Designing a nanobody against the antitoxin RelB

The target is the addiction module antitoxin RelB from Rickettsieae, possibly a single domain of it: MEVNNVYNIIYLDKVTSRDIPKLSPPIKAMVKSAIEEKLLADPIKFGKPLRYNLKNSRSLRIGDYRVIYQIENITIQILKIGHRRDCYDYERS

The starting nanobody, numbered sequentially rather than by an antibody scheme, is: QVQLVESGGGSVQAGGSLRLSCAASGSLENFIGMAWFRQAPGKGREGVAVIDSDTYYADAVKGRFTISQDNAKNTLYLQMNSLKPEDTAMYYCAAGVDDVDSIDELDPEDAQYWGQGTQVTVSS

The predicted pose of the binder on its target:
């Protein structure tokens, strides 16, 4: 049974202009699928909360890649997409 | 650039306690995760404990070791109780590790910064 999506997704401009274009086509497809199938269904269940400078943010794990996002009401705001070794310093990249 | 300096190692009899400290030259709040690793002679470096939004421990140290962090002092701690000879190793502080769901996901190659290590020797 498919879960009804109550959430909508907004991408930060830097994510669409910088982060996503850096991804290879297979990774881009995996990330898109994970966001649509996991985050829209249950962004609290599928993401792990982060601490300190990323407090109020969560991380969705996709192999070696991470989607950093926040939930405000029914909006999921995607803040960063990147490799796990680079994604937590999103102000730099 | 963050520098990490471990201290508190030494020799102790089995059943004893030690508290390791890892003093950082900058704010620990810049790191989503920090960890302690250890390396016994002839073995690889293994994860001991990690702190991110949660804490995780190697099975061998659960219930005996406690990781904690004092952000006012920019210091990471490892309280080691009920020490055993098999805990003998060089202990390393690491900063900038990934968020994990278990100790098995802790990867030393993720760490951005390492300390020099402090030796812990537990005699029977």
């Amino acid at each position: 049974m498919e879960v009804n999506n109550v959430y909508n997704i907004i991408y930060l401009d830097k994510v669409t202009s910088r982060d996503i274009p850096k991804l290879s086509p297979p990774i881009k497809a995996m990330v898109k699928s994970a966001i649509e199938e996991k985050l829209l269904a249950d962004p609290i269940k599928f993401g792990k909360p982060l601490r300190y400078n990323l407090k109020n943010s969560r991380s969705l794990r996709i192999g070696d890649y991470r989607v950093i996002y926040q939930i405000e009401n029914i909006t999921i705001q995607i803040l960063k997409i990147g490799h796990r070794r680079d994604c937590y310093d999103y102000e730099r990249s | 650039q963050v520098q990490l300096v471990e201290s508190g190692g030494g020799s102790v009899q089995a059943g004893g306690s030690l508290r390791l400290s890892c003093a950082a030259s900058g704010s620990l709040e810049n790191f989503i995760g920090m960890a302690w690793f250890r390396q016994a002679p002839g073995k690889g470096r293994e994860g001991v404990a990690v702190i991110d939004s949660d804490t995780y421990y190697a099975d061998a140290v659960k219930g005996r070791f406690t990781i904690s962090q004092d952000n006012a002092k920019n210091t990471l701690y490892l309280q080691m109780n009920s020490l055993k000879p098999e805990d003998t190793a060089m202990y390393y502080c690491a900063a900038g590790v990934d968020d994990v769901d278990s100790i098995d996901e802790l990867d030393p190659e993720d760490a951005q910064y390492w300390g020099q290590g402090t030796q812990v020797t537990v005699s029977s």

All structures and binding outcomes here are computed predictions, and none has been measured in an experiment.

1. How does predicted affinity change with I51M in the binder's CDR2? It holds about steady, so the starting design remains the reference, the best so far. Isoleucine and methionine both hydrogen-bond to target R51 through the backbone, which may explain why the side chain matters little here.

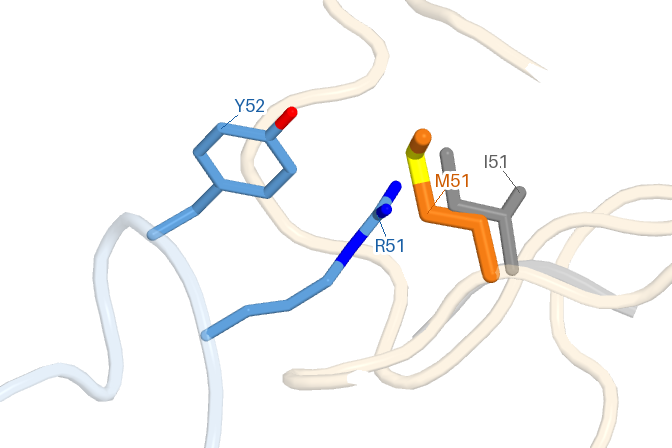
Binder edit I51M beside target R51 and Y52, with the old side chain gray, the new one orange and target residues blue. In every panel, a dashed line is a polar contact in that particular model; the text follows the consensus of the predictions, so the two can differ.

2. What is expected of L28F and I32T in CDR1, together with Y56R in CDR2? Binding is likely impaired, and the model cannot place the binder reliably. In the reference, binder L28 and Y56 only graze target Y52 and K48, while I32 rests against target L54 and Y88. A polar threonine may suit that greasy patch poorly, and arginine brings positive charge near K48, but neither effect is tested alone.

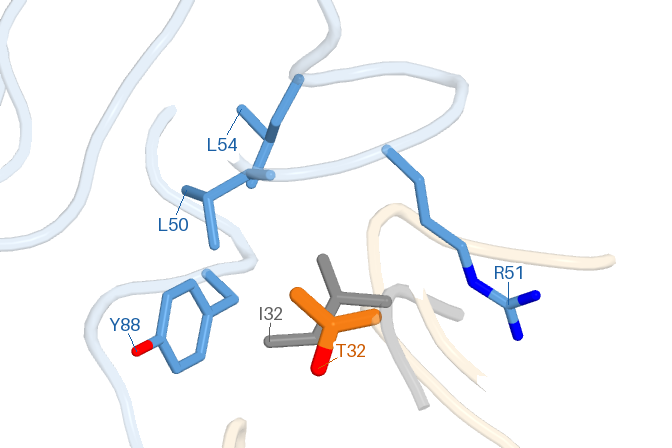
I32T, laid onto the reference pose, with target L50, R51, L54 and Y88.

3. Which way does binding move with L28I, I32T and D52H? Downward in the prediction, again without a dependable pose. Binder D52 forms a salt bridge with target K48, which a mostly neutral histidine is unlikely to replace. This design shares I32T with the previous one, so the threonine is also a suspect.

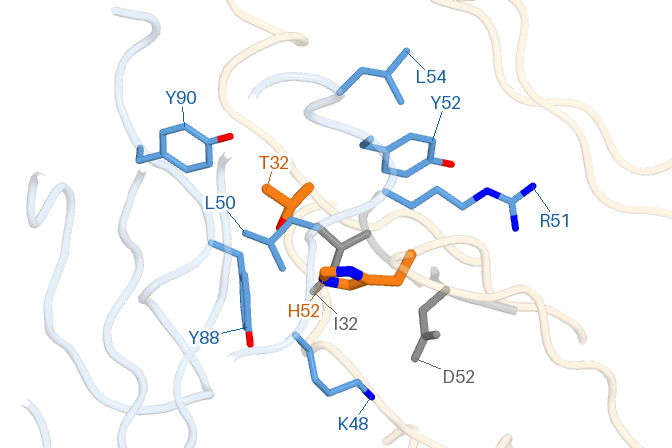
I32T and D52H with target residues including K48, R51, L54 and Y88.

4. Would I51M, joined by D98G and D107V in CDR3, be a step backward? No, it is a predicted step forward, and this design becomes the reference. Binder D98 gives up its salt bridge to target R66 and its contacts with R84 and Y88. Binder D107 trades salt bridges with target R84 and R85 for a valine that brushes R84.

Meanwhile binder D99 gains a hydrogen bond to target S59. Perhaps a flexible glycine lets its neighbor settle better, or the loop has more acids than it can use. I51M changes little alone, which points toward the CDR3 edits without separating them.

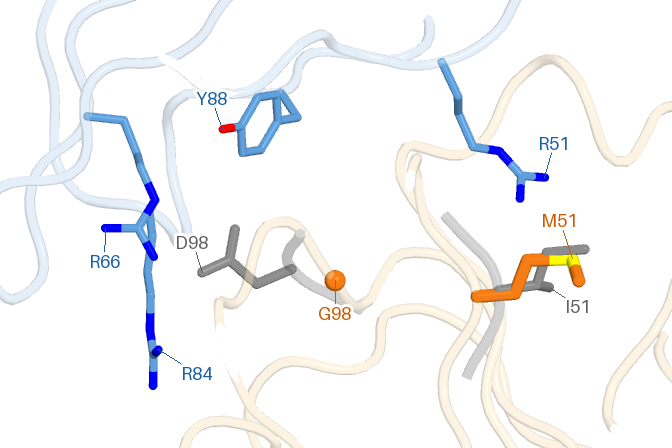
D98G and I51M with target R51, R66, R84 and Y88.

5. What do E29K and I32A in CDR1 do to affinity? Predicted affinity increases, and both edits enter the reference. Binder E29 lies against target Y52 and bonds to N53 through its backbone, whereas lysine only skims Y52. Alanine keeps the isoleucine's contact with target Y88 but lets go of L50.

The pose shifts: binder N30 now makes a backbone-to-backbone hydrogen bond with target Y52, M34 meets that ring, and M51 leans on target R51. Some contacts with target Y90 go, as does binder N71's bond to Y52. The gain plausibly comes from this reseating, which either edit could drive.

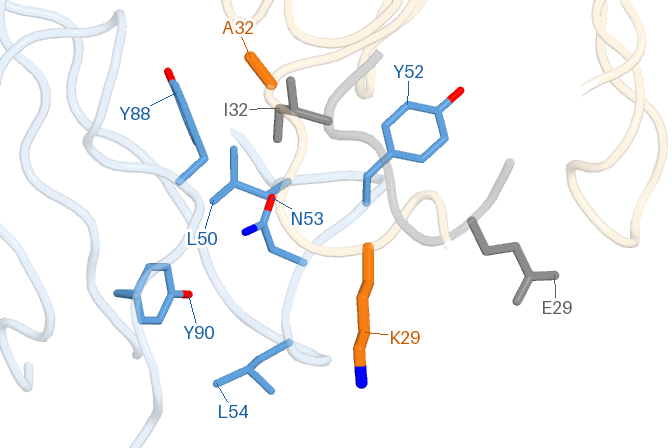
I32A and E29K with target residues including L50, Y52, N53 and Y88.

6. How does predicted affinity respond to D101S in CDR3? It stays about level, and the reference keeps its aspartate. Binder D101 lies along target R61 and forms a salt bridge with it. Serine hardly reaches R61, and binder D99 loses its own bridge to that arginine, so these pairings appear dispensable.

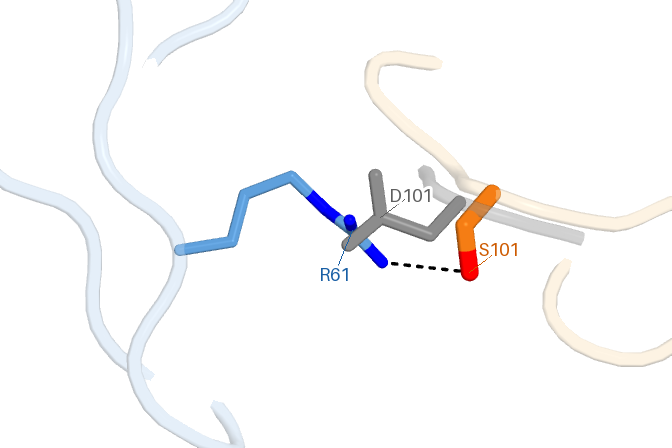
D101S beside target R61.

7. What is the outlook for M34I in CDR1 with D110W in CDR3? Binding is likely much impaired, and no trustworthy pose emerges. In the reference, binder M34 sits against target Y52, and D110 forms salt bridges with target R84 and R85. Branched isoleucine may lack methionine's reach, and tryptophan has no charge to offer the arginines.

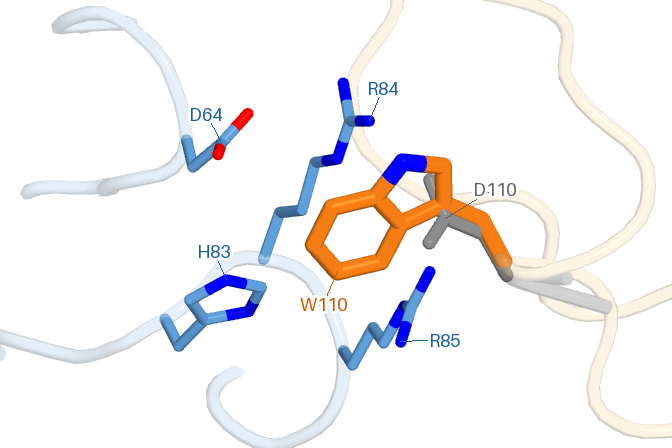
D110W, laid onto the reference pose, with target D64, H83, R84 and R85.

8. Where does binding go with G33P in CDR1 and D110N? Sharply downward in the model, which finds no settled pose. Asparagine keeps the size of binder D110 but removes the charge that pairs with target R84 and R85. Binder G33 only just meets target Y52, yet proline could distort the loop there, so this design cannot prove that charge is the cause.

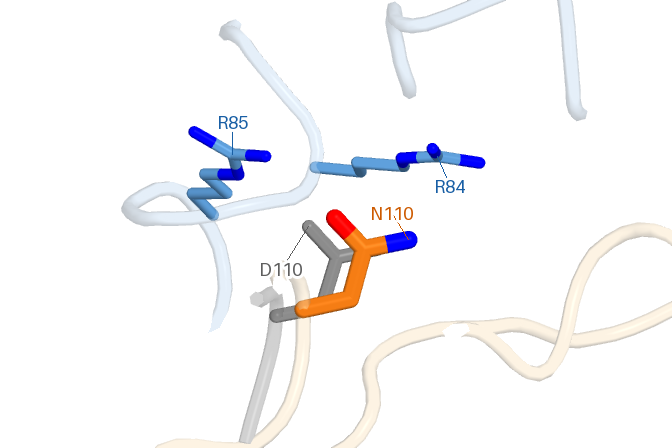
D110N, laid onto the reference pose, with target R84 and R85.

9. Would D110W alone set the binder back? Yes, predicted binding worsens greatly, and the pose is again uncertain. This edit is therefore enough for a loss like that in design 7, without M34I. Both replacements tried for binder D110 remove its charge, which suggests that its salt bridges to target R84 and R85 anchor CDR3.

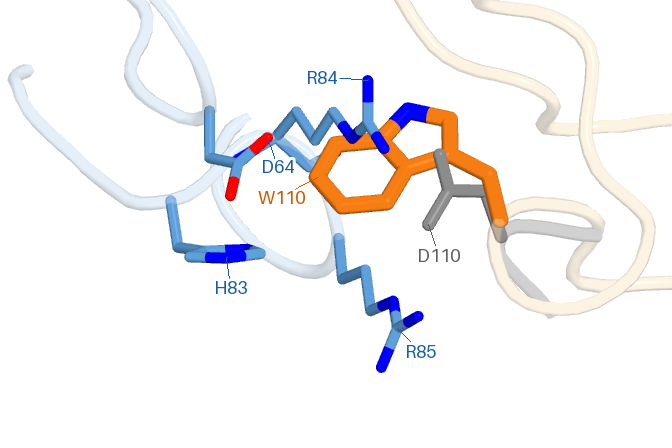
D110W as a single edit, laid onto the reference pose, with target D64, H83, R84 and R85.

10. What effect do N30D in CDR1 and V100A in CDR3 have? Computed affinity decreases steeply. Binder N30 hydrogen-bonds to target N53 and the Y52 backbone, but aspartate pairs with the Y90 backbone instead and ends up beside the like-charged E91. Binder M34 and Q69 also stop resting against target Y52. Alanine at binder 100 keeps the backbone bond to target K48, so the displaced CDR1 is the likelier cause.

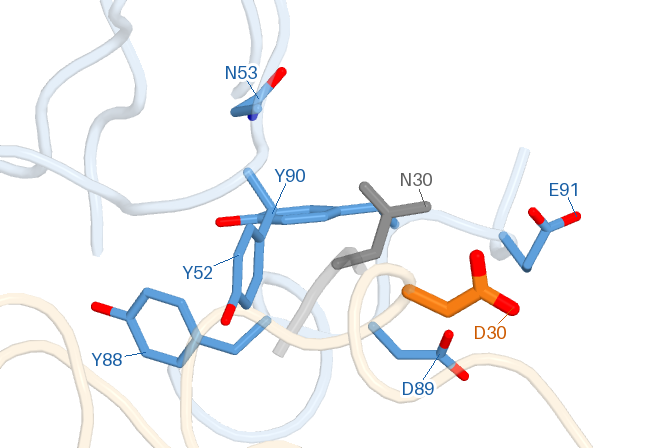
N30D with target residues including Y52, N53, Y90 and E91.

11. What happens to predicted affinity with P108E in CDR3? It rises, and this design becomes the reference. Neither proline nor glutamate holds a lasting contact with the target, so contacts do not explain the gain. A freer backbone, or extra negative charge facing a basic target, might contribute.

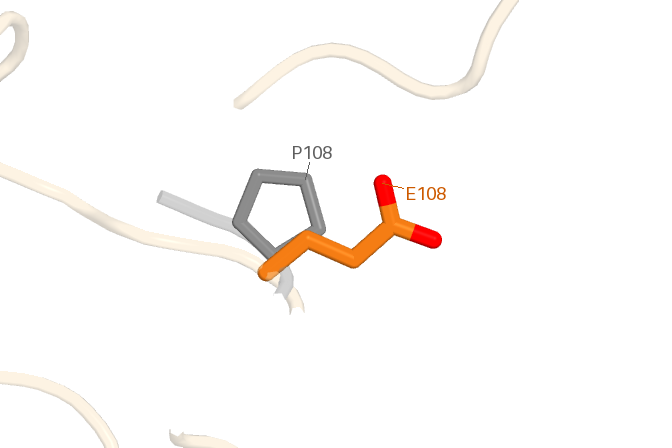
P108E, with no target residue close enough to be drawn.

12. How are L28K, G33D and D52S expected to compare with the reference? Binding is likely far weaker, and the binder finds no convincing placement. The CDR1 edits put charges near target Y52, where binder L28 supplies a hydrophobic contact and G33 takes little room. Serine at binder 52 also cannot keep the salt bridge to target K48. Any of these could be responsible.

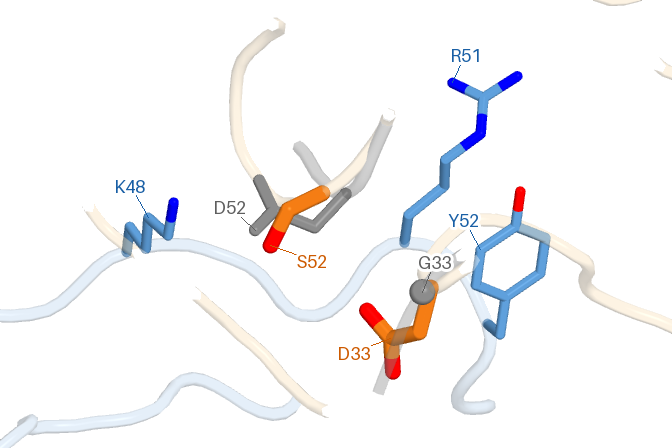
D52S and G33D, laid onto the reference pose, with target K48, R51 and Y52.

13. In which direction do K29F, A32I and V100L take binding? Far downward, by prediction. Phenylalanine swaps the lysine's light touch on target Y52 for one on N53, while binder 32 still meets target Y88 and binder 100 still bonds to K48. Elsewhere, binder N30 loses its backbone bond to target Y52, and E105 loses its bond to R84. The larger side chains may unseat the loops, a cost that new bonds to target R51 and K48 do not appear to repay.

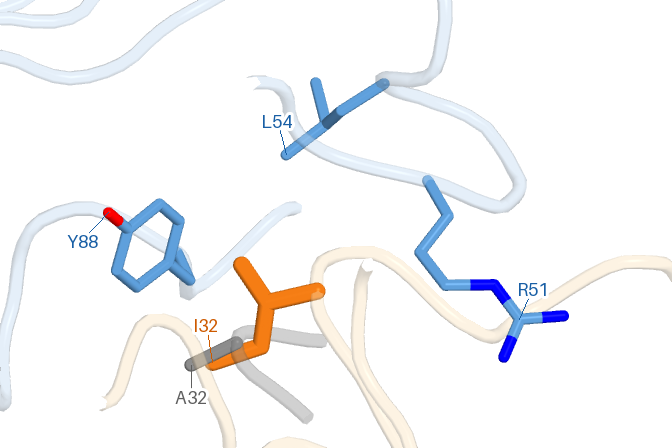
A32I with target R51, L54 and Y88.

14. Would F31T in CDR1, with S53F and Y56F in CDR2, lose ground? Yes, modelled binding worsens greatly. Binder 31 still touches target Y52, though with a smaller side chain, and binder 56 still grazes K48. Phenylalanine at binder 53 stays against target P49 but lacks the serine hydroxyl that bonds to its backbone. That lost bond is a plausible contributor, although binder D99 also parts from target R61.

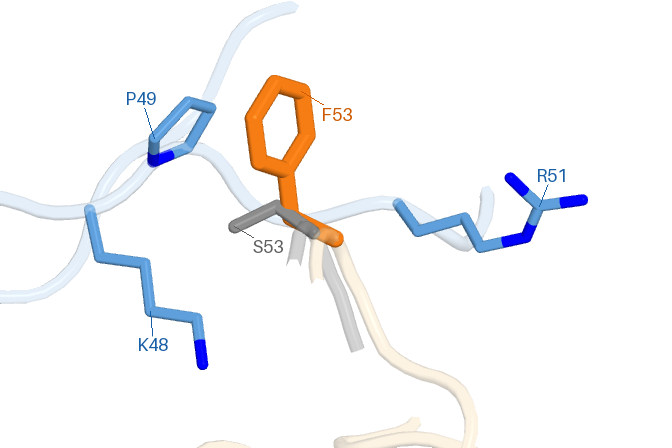
S53F with target K48, P49 and R51.

15. How do K29R in CDR1 and L106Y in CDR3 affect affinity? Predicted affinity decreases. The arginine gains a salt bridge with target E91, where lysine only brushes Y52, and the tyrosine loses the leucine's faint contact with target R84. These contacts do not account for the decline, but they show that an added salt bridge is no guarantee of a better prediction.

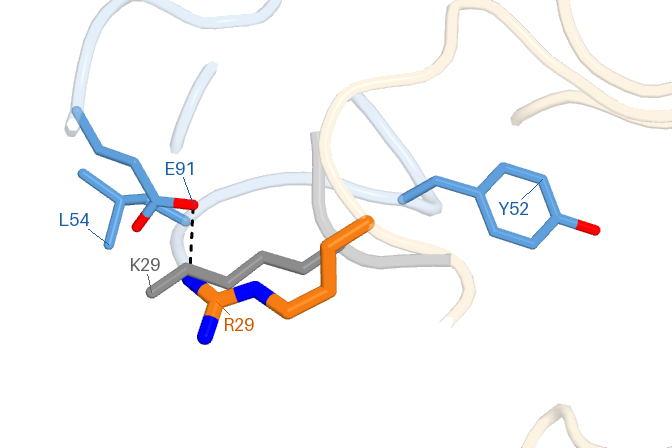
K29R with target Y52, L54 and E91.

16. What change in predicted affinity follows L106S alone? It falls a long way. Leucine and serine both make only glancing contact with target R84, yet the backbone bonds from binder E105 to target R84 and from binder N30 to target Y52 disappear. The leucine may support the shape of CDR3, which would also fit the result with tyrosine here.

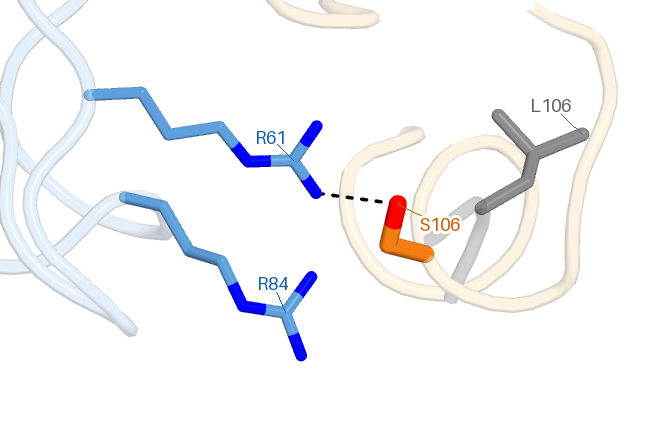
L106S with target R61 and R84.

17. What should be expected from L28W in CDR1? Binding is likely to suffer badly. Binder L28 nestles against target Y52, whereas the larger tryptophan scarcely meets it, and the same backbone bonds are lost as in design 16. Leucine's shape seems to matter, since the earlier designs with phenylalanine, isoleucine or lysine here also decline, albeit alongside other edits.

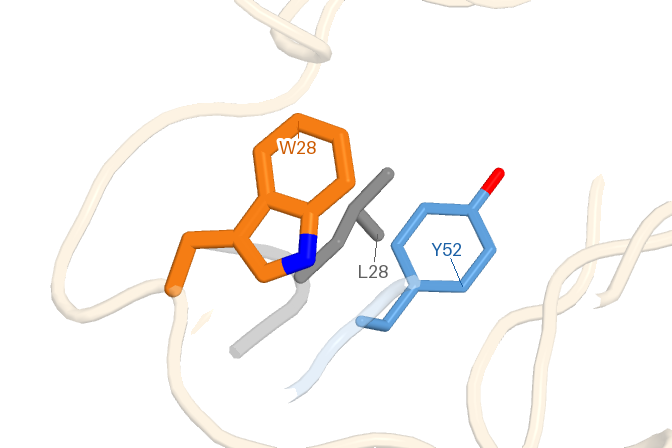
L28W beside target Y52.

18. Which way do G33N in CDR1 and Y56W in CDR2 move binding? Steeply downward in the prediction, with no reliable pose. In the reference, binder G33 lightly touches target Y52, and Y56 lightly touches target K48. Every design replacing G33 fares much worse, so the loop may need glycine's small size or flexibility, although that position is never edited alone.

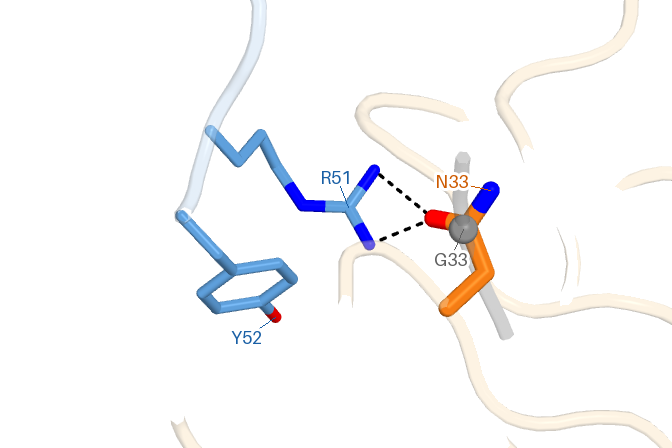
G33N with target R51 and Y52.

19. Would D54Q in CDR2 be a step backward? Yes, predicted binding worsens greatly, and the model cannot settle on a pose. Binder D54 forms a salt bridge with target K48, and glutamine is both longer and uncharged. As the only edit, it suggests that a short acid here helps hold CDR2 on the target.

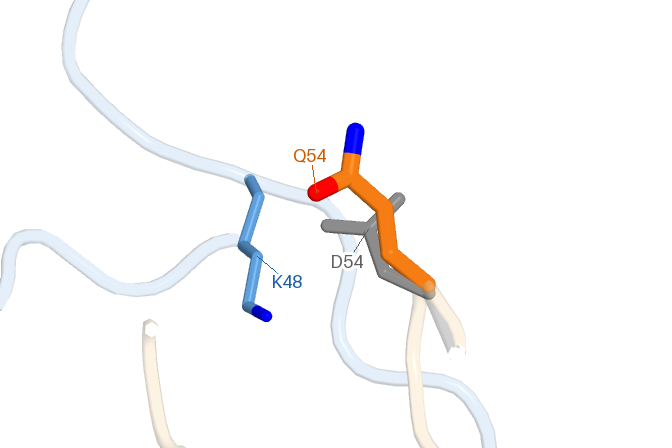
D54Q, laid onto the reference pose, with target K48.

The best design overall is design 11, which carries E29K, I32A, I51M, D98G, D107V and P108E. It is predicted to bind far better than the start, with moderate confidence in the modelled interface. Its sequence is: QVQLVESGGGSVQAGGSLRLSCAASGSLKNFAGMAWFRQAPGKGREGVAVMDSDTYYADAVKGRFTISQDNAKNTLYLQMNSLKPEDTAMYYCAAGVGDVDSIDELVEEDAQYWGQGTQVTVSS

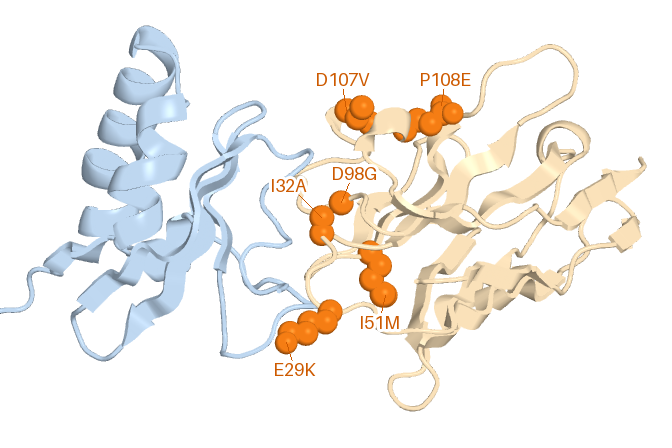
The final complex, with the target pale blue, the binder pale orange and the side chains that differ from the start as orange spheres.

So what does this target want from a binder? The predictions favor well-placed acids facing its basic residues: binder D110 at target R84 and R85, and binder D54, probably with D52, at target K48. Binder D99 reaches target S59, R61, R66 and Y88, although it is never edited. Not every acid is needed, since D101 can become serine at little predicted cost and the best design does without D98 and D107.

Around target Y52, the predictions favor a close fit from binder L28, F31, M34 and framework Q69, with N30 bonding backbone to backbone. Small residues appear to suit binder 32 and 33, and a serine at binder 53 can bond to the backbone of target P49. In CDR3, they favor leucine at 106 and glutamate over proline at 108, despite little or no direct contact. They weigh against removing the acids at binder 54 and 110 or putting tryptophan at 28 and, less certainly, against replacing G33 or placing an acid at binder 30, near target E91.